A lysine on a helix of the target, a metazoan 2-iminobutanoate/2-iminopropanoate deaminase, meets two acidic side chains, an aromatic ring and a nearby arginine from the starting nanobody. The structures and binding outcomes described here are all computed predictions, not measurements.

Target sequence: MTSLIKKVINSAKAPKAIGAYSQAVLVDRTIYISGQVGLDPSSGQLVPGGIVEETKQALTNIGEILKAADCTFSNVVKATILLTDIKDFGTVNEIYKQYFKGSFPARAAYQVAALPIGARVEIEAVAVKGPLTEASL

Starting nanobody: QLQLVESGGGLVQPGGSLRLSCEASGFSIINSELGWYRQAPGKQRELVAFIFTSLTTVYADSVKGRFTISRDNAKNTVYLQMNSLRPEDTAIYYCAADRFIDGTFYRYWGKGTPVTVSS

That lysine is target Lys56. Residues are numbered sequentially along each chain, not by an antibody scheme. Each trial modifies the current lead, initially the starting nanobody, and is compared with it.

The first trial, S54Y, replaces a CDR2 serine that hydrogen-bonds to target Glu94. The variant is expected to be a much weaker binder. Tyr54 only grazes Glu94, and binder Thr56 also loses its hydrogen bond to that residue, suggesting that the ring disrupts a close polar fit.

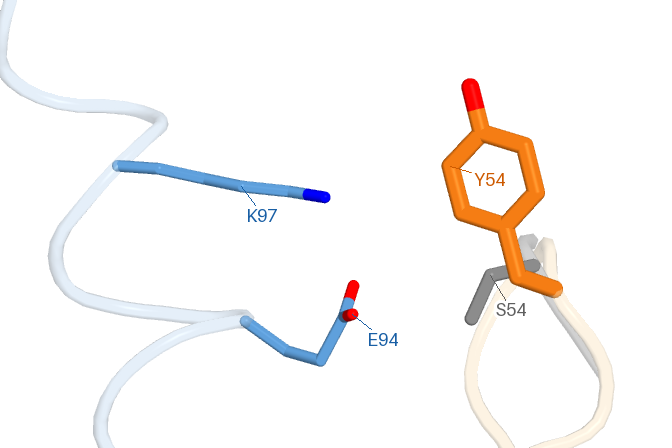
S54Y beside target Glu94 and Lys97, with the old side chain gray, the new one orange and target residues blue. The close-ups each come from a single predicted structure, whose polar contacts are dashed; a bond that most other predictions lack is treated as absent in the text.

Also in CDR2, F52R replaces a phenylalanine lying against target Thr91, Glu94 and Ile95. This edit is expected to reduce affinity sharply. No reliable bound arrangement emerges, so the cause is uncertain, though a charged group may suit this partly nonpolar patch poorly.

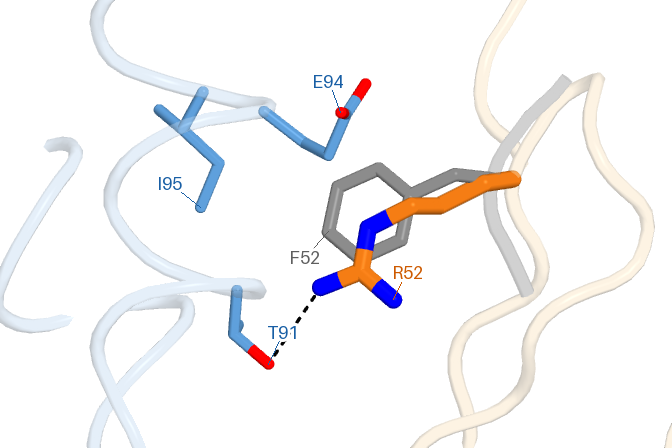
F52R with target Thr91, Glu94 and Ile95.

In CDR3, F100A removes a ring resting on target Gln98 and Tyr99. A weaker binder is expected. Ala100 scarcely reaches Gln98 and leaves Tyr99, a loss that a new salt bridge from binder Asp102 to target Lys101 apparently cannot offset.

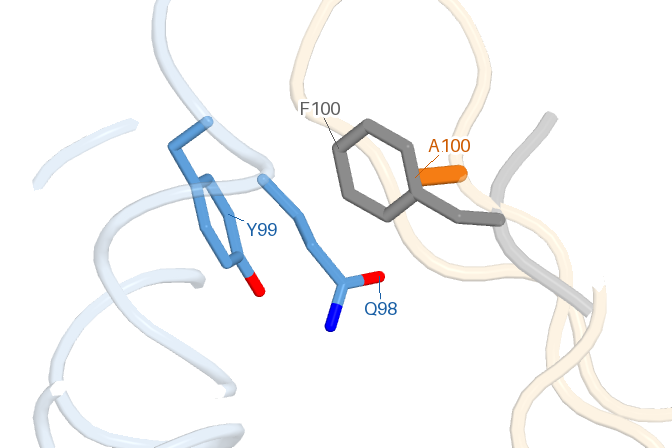
F100A with target Gln98 and Tyr99.

F100V exchanges the same ring, against target Gln98 and Tyr99, for a branched side chain. The edit is expected to enhance affinity and enters the current lead. Val100 keeps both contacts, binder Asp102 pairs with target Lys101, and binder Phe50 meets target Lys56, although binder Thr56 and Phe105 lose contacts. Alanine brings the same gains elsewhere, so valine's advantage probably lies in being compact while still reaching both neighbors.

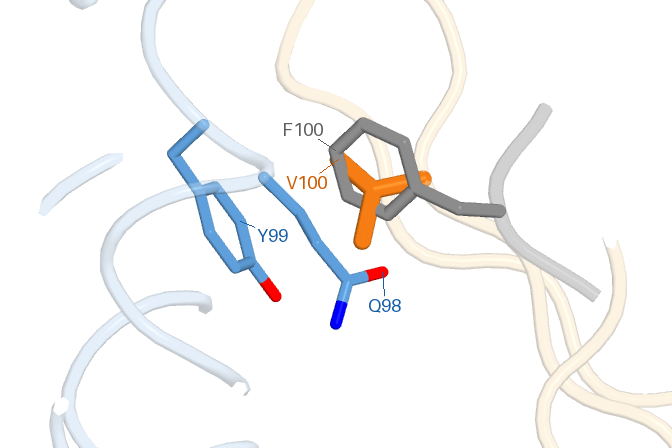
F100V with target Gln98 and Tyr99.

E33D shortens a CDR1 glutamate that forms a salt bridge with target Lys56 and a hydrogen bond with target Gln98. The result is expected to be a stronger binder and becomes the current lead. Asp33 retains only the hydrogen bond, so the contacts do not explain the gain. A shorter side chain may sacrifice less freedom on binding.

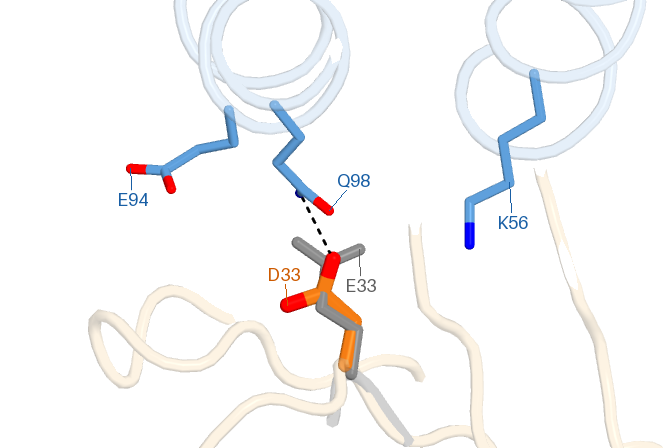
E33D with target Lys56, Glu94 and Gln98.

R107N replaces a CDR3 arginine that pairs with target Glu53 but lies near the like charge of target Lys56. Affinity is expected to fall. Asn107 makes no lasting contact, and target Lys56 trades its packing against binder Phe50 for a hydrogen bond with binder Tyr37. The salt bridge seems worth more than relief from repulsion.

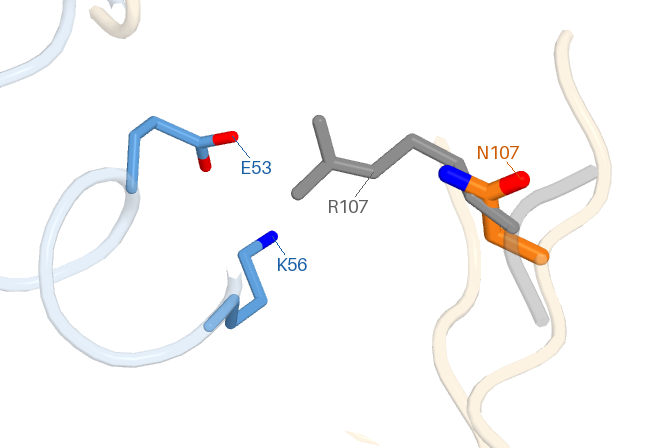
R107N with target Glu53 and Lys56.

D33Y puts an aromatic ring in place of the aspartate hydrogen-bonded to target Gln98. A much weaker binder is expected. The complex cannot be modelled with confidence, but excess bulk and the loss of negative charge near target Lys56 are plausible causes.

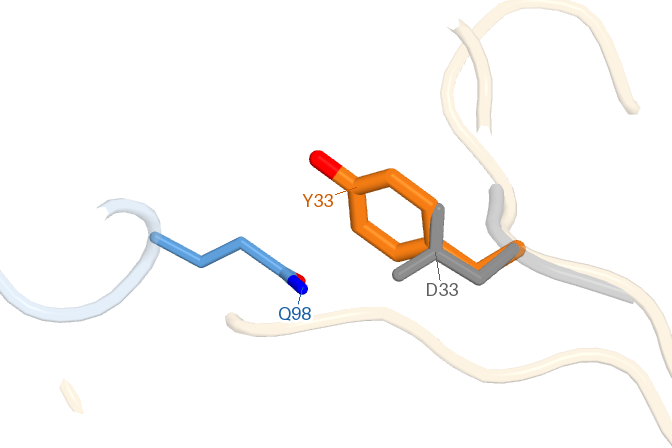
D33Y with target Gln98.

V58L lengthens a CDR2 valine that, in the current lead, touches target Val52 and Thr91. The edit is expected to reduce affinity greatly. Leu58 retains only Thr91. Since both side chains are nonpolar, shape is the likely difficulty.

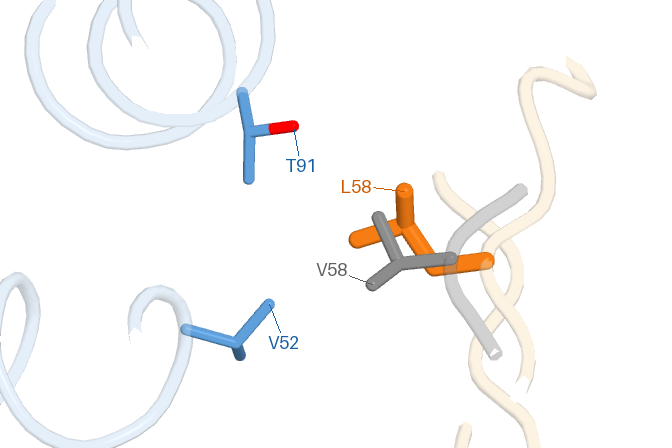
V58L with target Val52 and Thr91.

The next trial combines T56K in CDR2 with F105L in CDR3. Binder Thr56 now only brushes target Glu94, while Phe105 rests on target Lys56. Together the edits are expected to enhance affinity, and both join the current lead. The binder's new Lys56 lies against target Thr91 and Glu94, and Leu105 keeps the contact with target Lys56. The added packing may help, but neither edit can be credited alone.

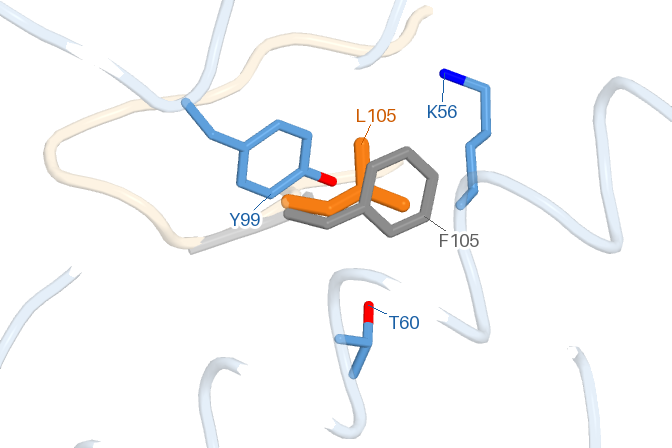
F105L with target Lys56, Thr60 and Tyr99.

D102G removes the CDR3 carboxylate paired with target Lys101. Affinity is expected to stay about the same, and the current lead keeps aspartate. Gly102 has no persistent partner, which suggests that the salt bridge contributes little, as is common where water competes for both charges.

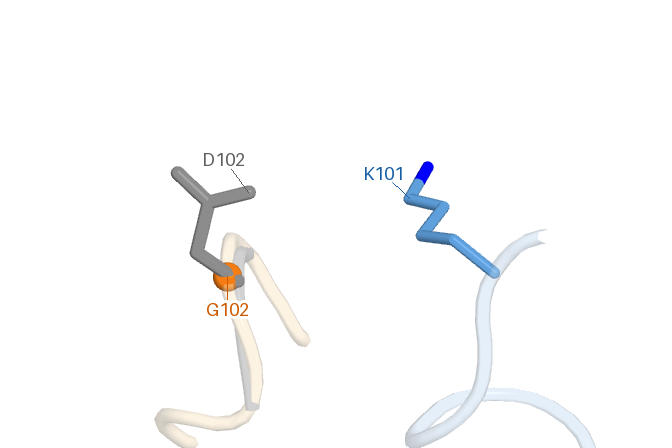
D102G with target Lys101.

F52H and T104E are tried together, changing the ring against target Thr91, Glu94 and Ile95 and a CDR3 threonine with no stable target contact. The pair is expected to reduce affinity markedly. His52 loses Thr91, while Glu104 bridges to target Lys67 but approaches the like charge of target Glu64. Poorer packing, repulsion or both could be responsible, despite new contacts from binder Asp33 and Asp98 to target Lys56.

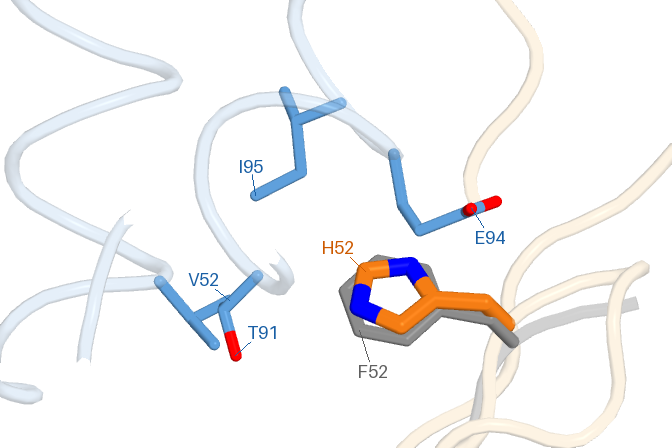
F52H with target Val52, Thr91, Glu94 and Ile95.

T104I makes that unengaged threonine nonpolar. The variant is expected to bind about as well, leaving the current lead in place. Ile104 also finds no regular partner, so its added surface probably goes unused.

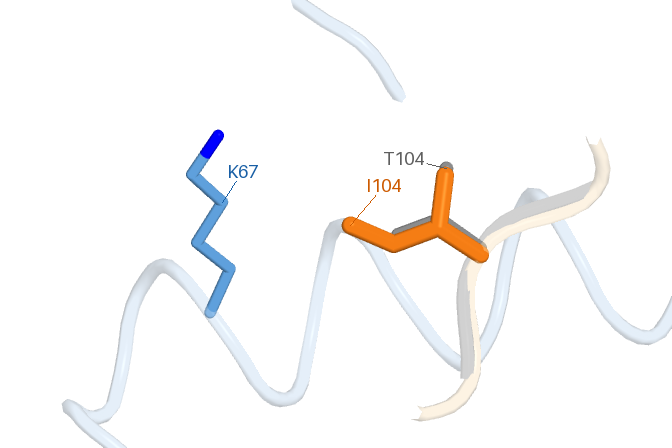
T104I with target Lys67.

T104P places proline at the same noncontacting position. This is expected to give a much weaker binder. Pro104 skims target Tyr99, which gains contact with binder Leu105 and loses it with Val100. Proline's restricted backbone may reshape CDR3 and displace its other side chains.

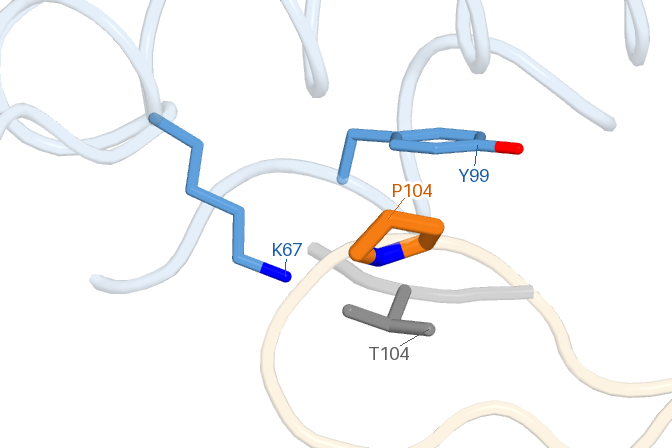
T104P with target Lys67 and Tyr99.

T104R substitutes a long, positive side chain for the partnerless threonine. Little change in affinity is expected, and the edit is not kept. Arg104 comes near target Lys67, but solvent may screen the repulsion.

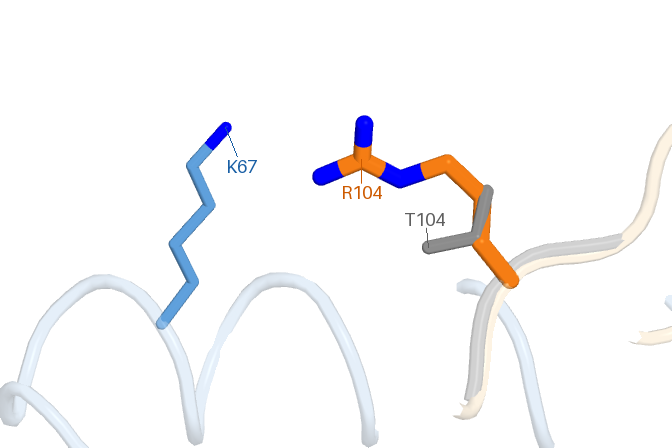
T104R with target Lys67.

D33K reverses the charge of the CDR1 residue hydrogen-bonded to target Gln98. A large reduction in affinity is expected. Lys33 touches Gln98 without that bond and brings positive charge toward target Lys56. Taken with glutamate and tyrosine, this points to a preference for a short, acidic side chain.

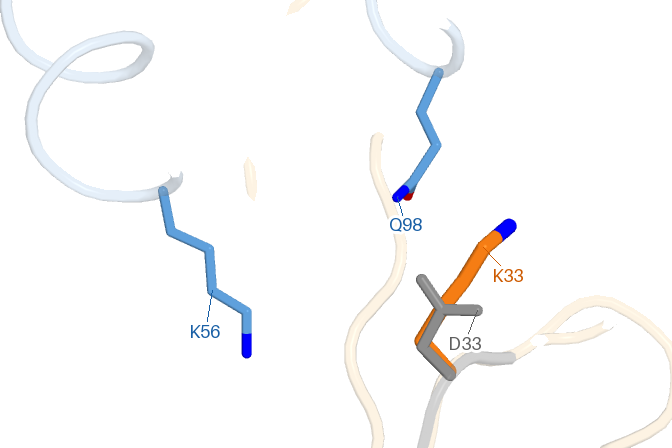
D33K with target Lys56 and Gln98.

F52L swaps the ring on target Thr91, Glu94 and Ile95 for an aliphatic group. The variant is expected to be a weaker binder. Leu52 misses Ile95 and, among other shifts, binder Ser54 loses its hydrogen bond to Glu94. Leucine preserves the nonpolar character that arginine lacks, but apparently cannot match the ring's breadth.

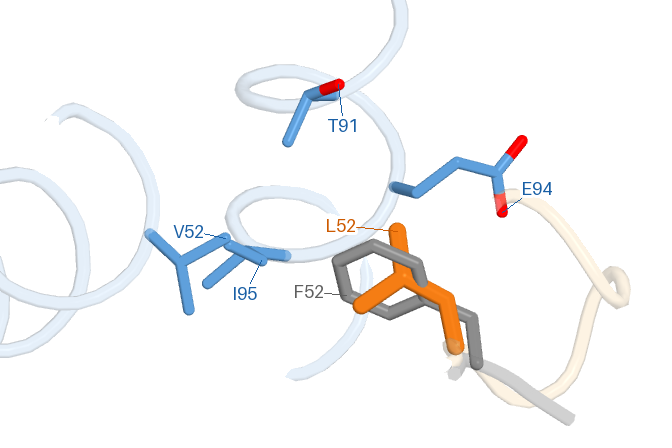
F52L with target Val52, Thr91, Glu94 and Ile95.

K56L changes the binder's own Lys56, which lies along target Thr91 and Glu94. Affinity is expected to be roughly unchanged, so lysine stays. Leu56 makes only glancing contact with target Gly90, Thr91 and Glu94, implying that neither the lysine's charge nor its closer packing is essential.

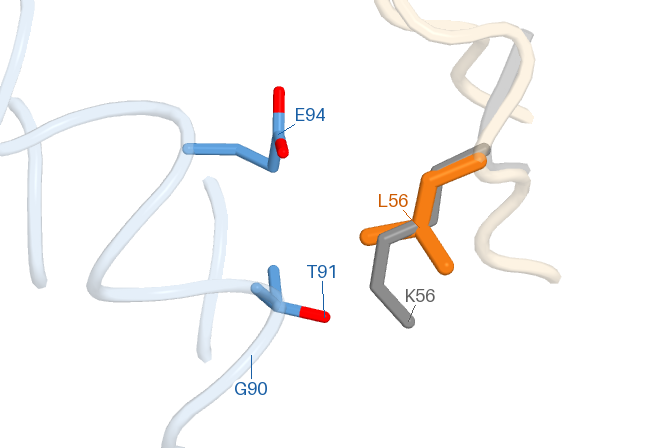
Binder edit K56L with target Gly90, Thr91 and Glu94.

The best design of the series carries E33D, T56K, F100V and F105L. It is expected to be a much stronger binder than the starting nanobody, and its interface is modelled with confidence.

Final nanobody: QLQLVESGGGLVQPGGSLRLSCEASGFSIINSDLGWYRQAPGKQRELVAFIFTSLKTVYADSVKGRFTISRDNAKNTVYLQMNSLRPEDTAIYYCAADRVIDGTLYRYWGKGTPVTVSS

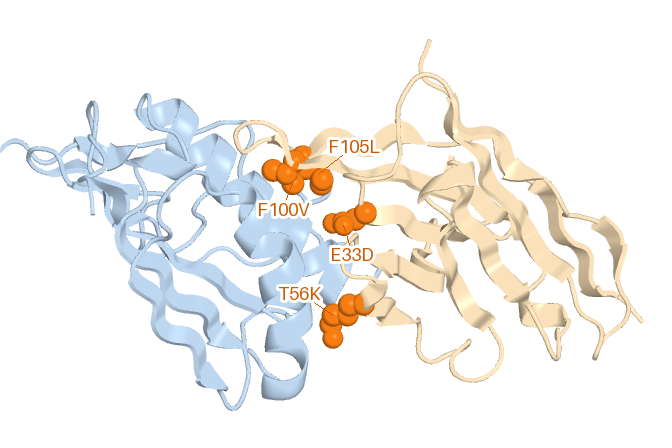
The final complex, with the target pale blue, the binder pale orange and side chains that differ from the start as orange spheres.

Against the target helix bearing Thr91, Glu94 and Ile95, the predictions favor a closely fitted CDR2: an aromatic Phe52, a small hydrogen-bonding Ser54 and a compact Val58. Farther along, they favor the binder's short, acidic Asp33 at target Gln98, and its medium-sized, nonpolar Val100 against target Gln98 and Tyr99. On the neighboring helix, target Glu53 is better served by the positive charge of binder Arg107 than by asparagine. Target Lys56 is met by binder Asp98, Phe50 and Leu105, and framework residues Tyr37 and Leu47 extend the binder's interface, though none of these is tested alone.

Binder positions 56, 102 and 104 appear more tolerant. The changes to avoid are bulk at binder positions 33, 54 and 58, positive charge at 33, replacement of Phe52 or Arg107, trimming position 100 to alanine, and proline at 104. Overall, the predictions favor side chains of fitting size and shape over the mere accumulation of salt bridges.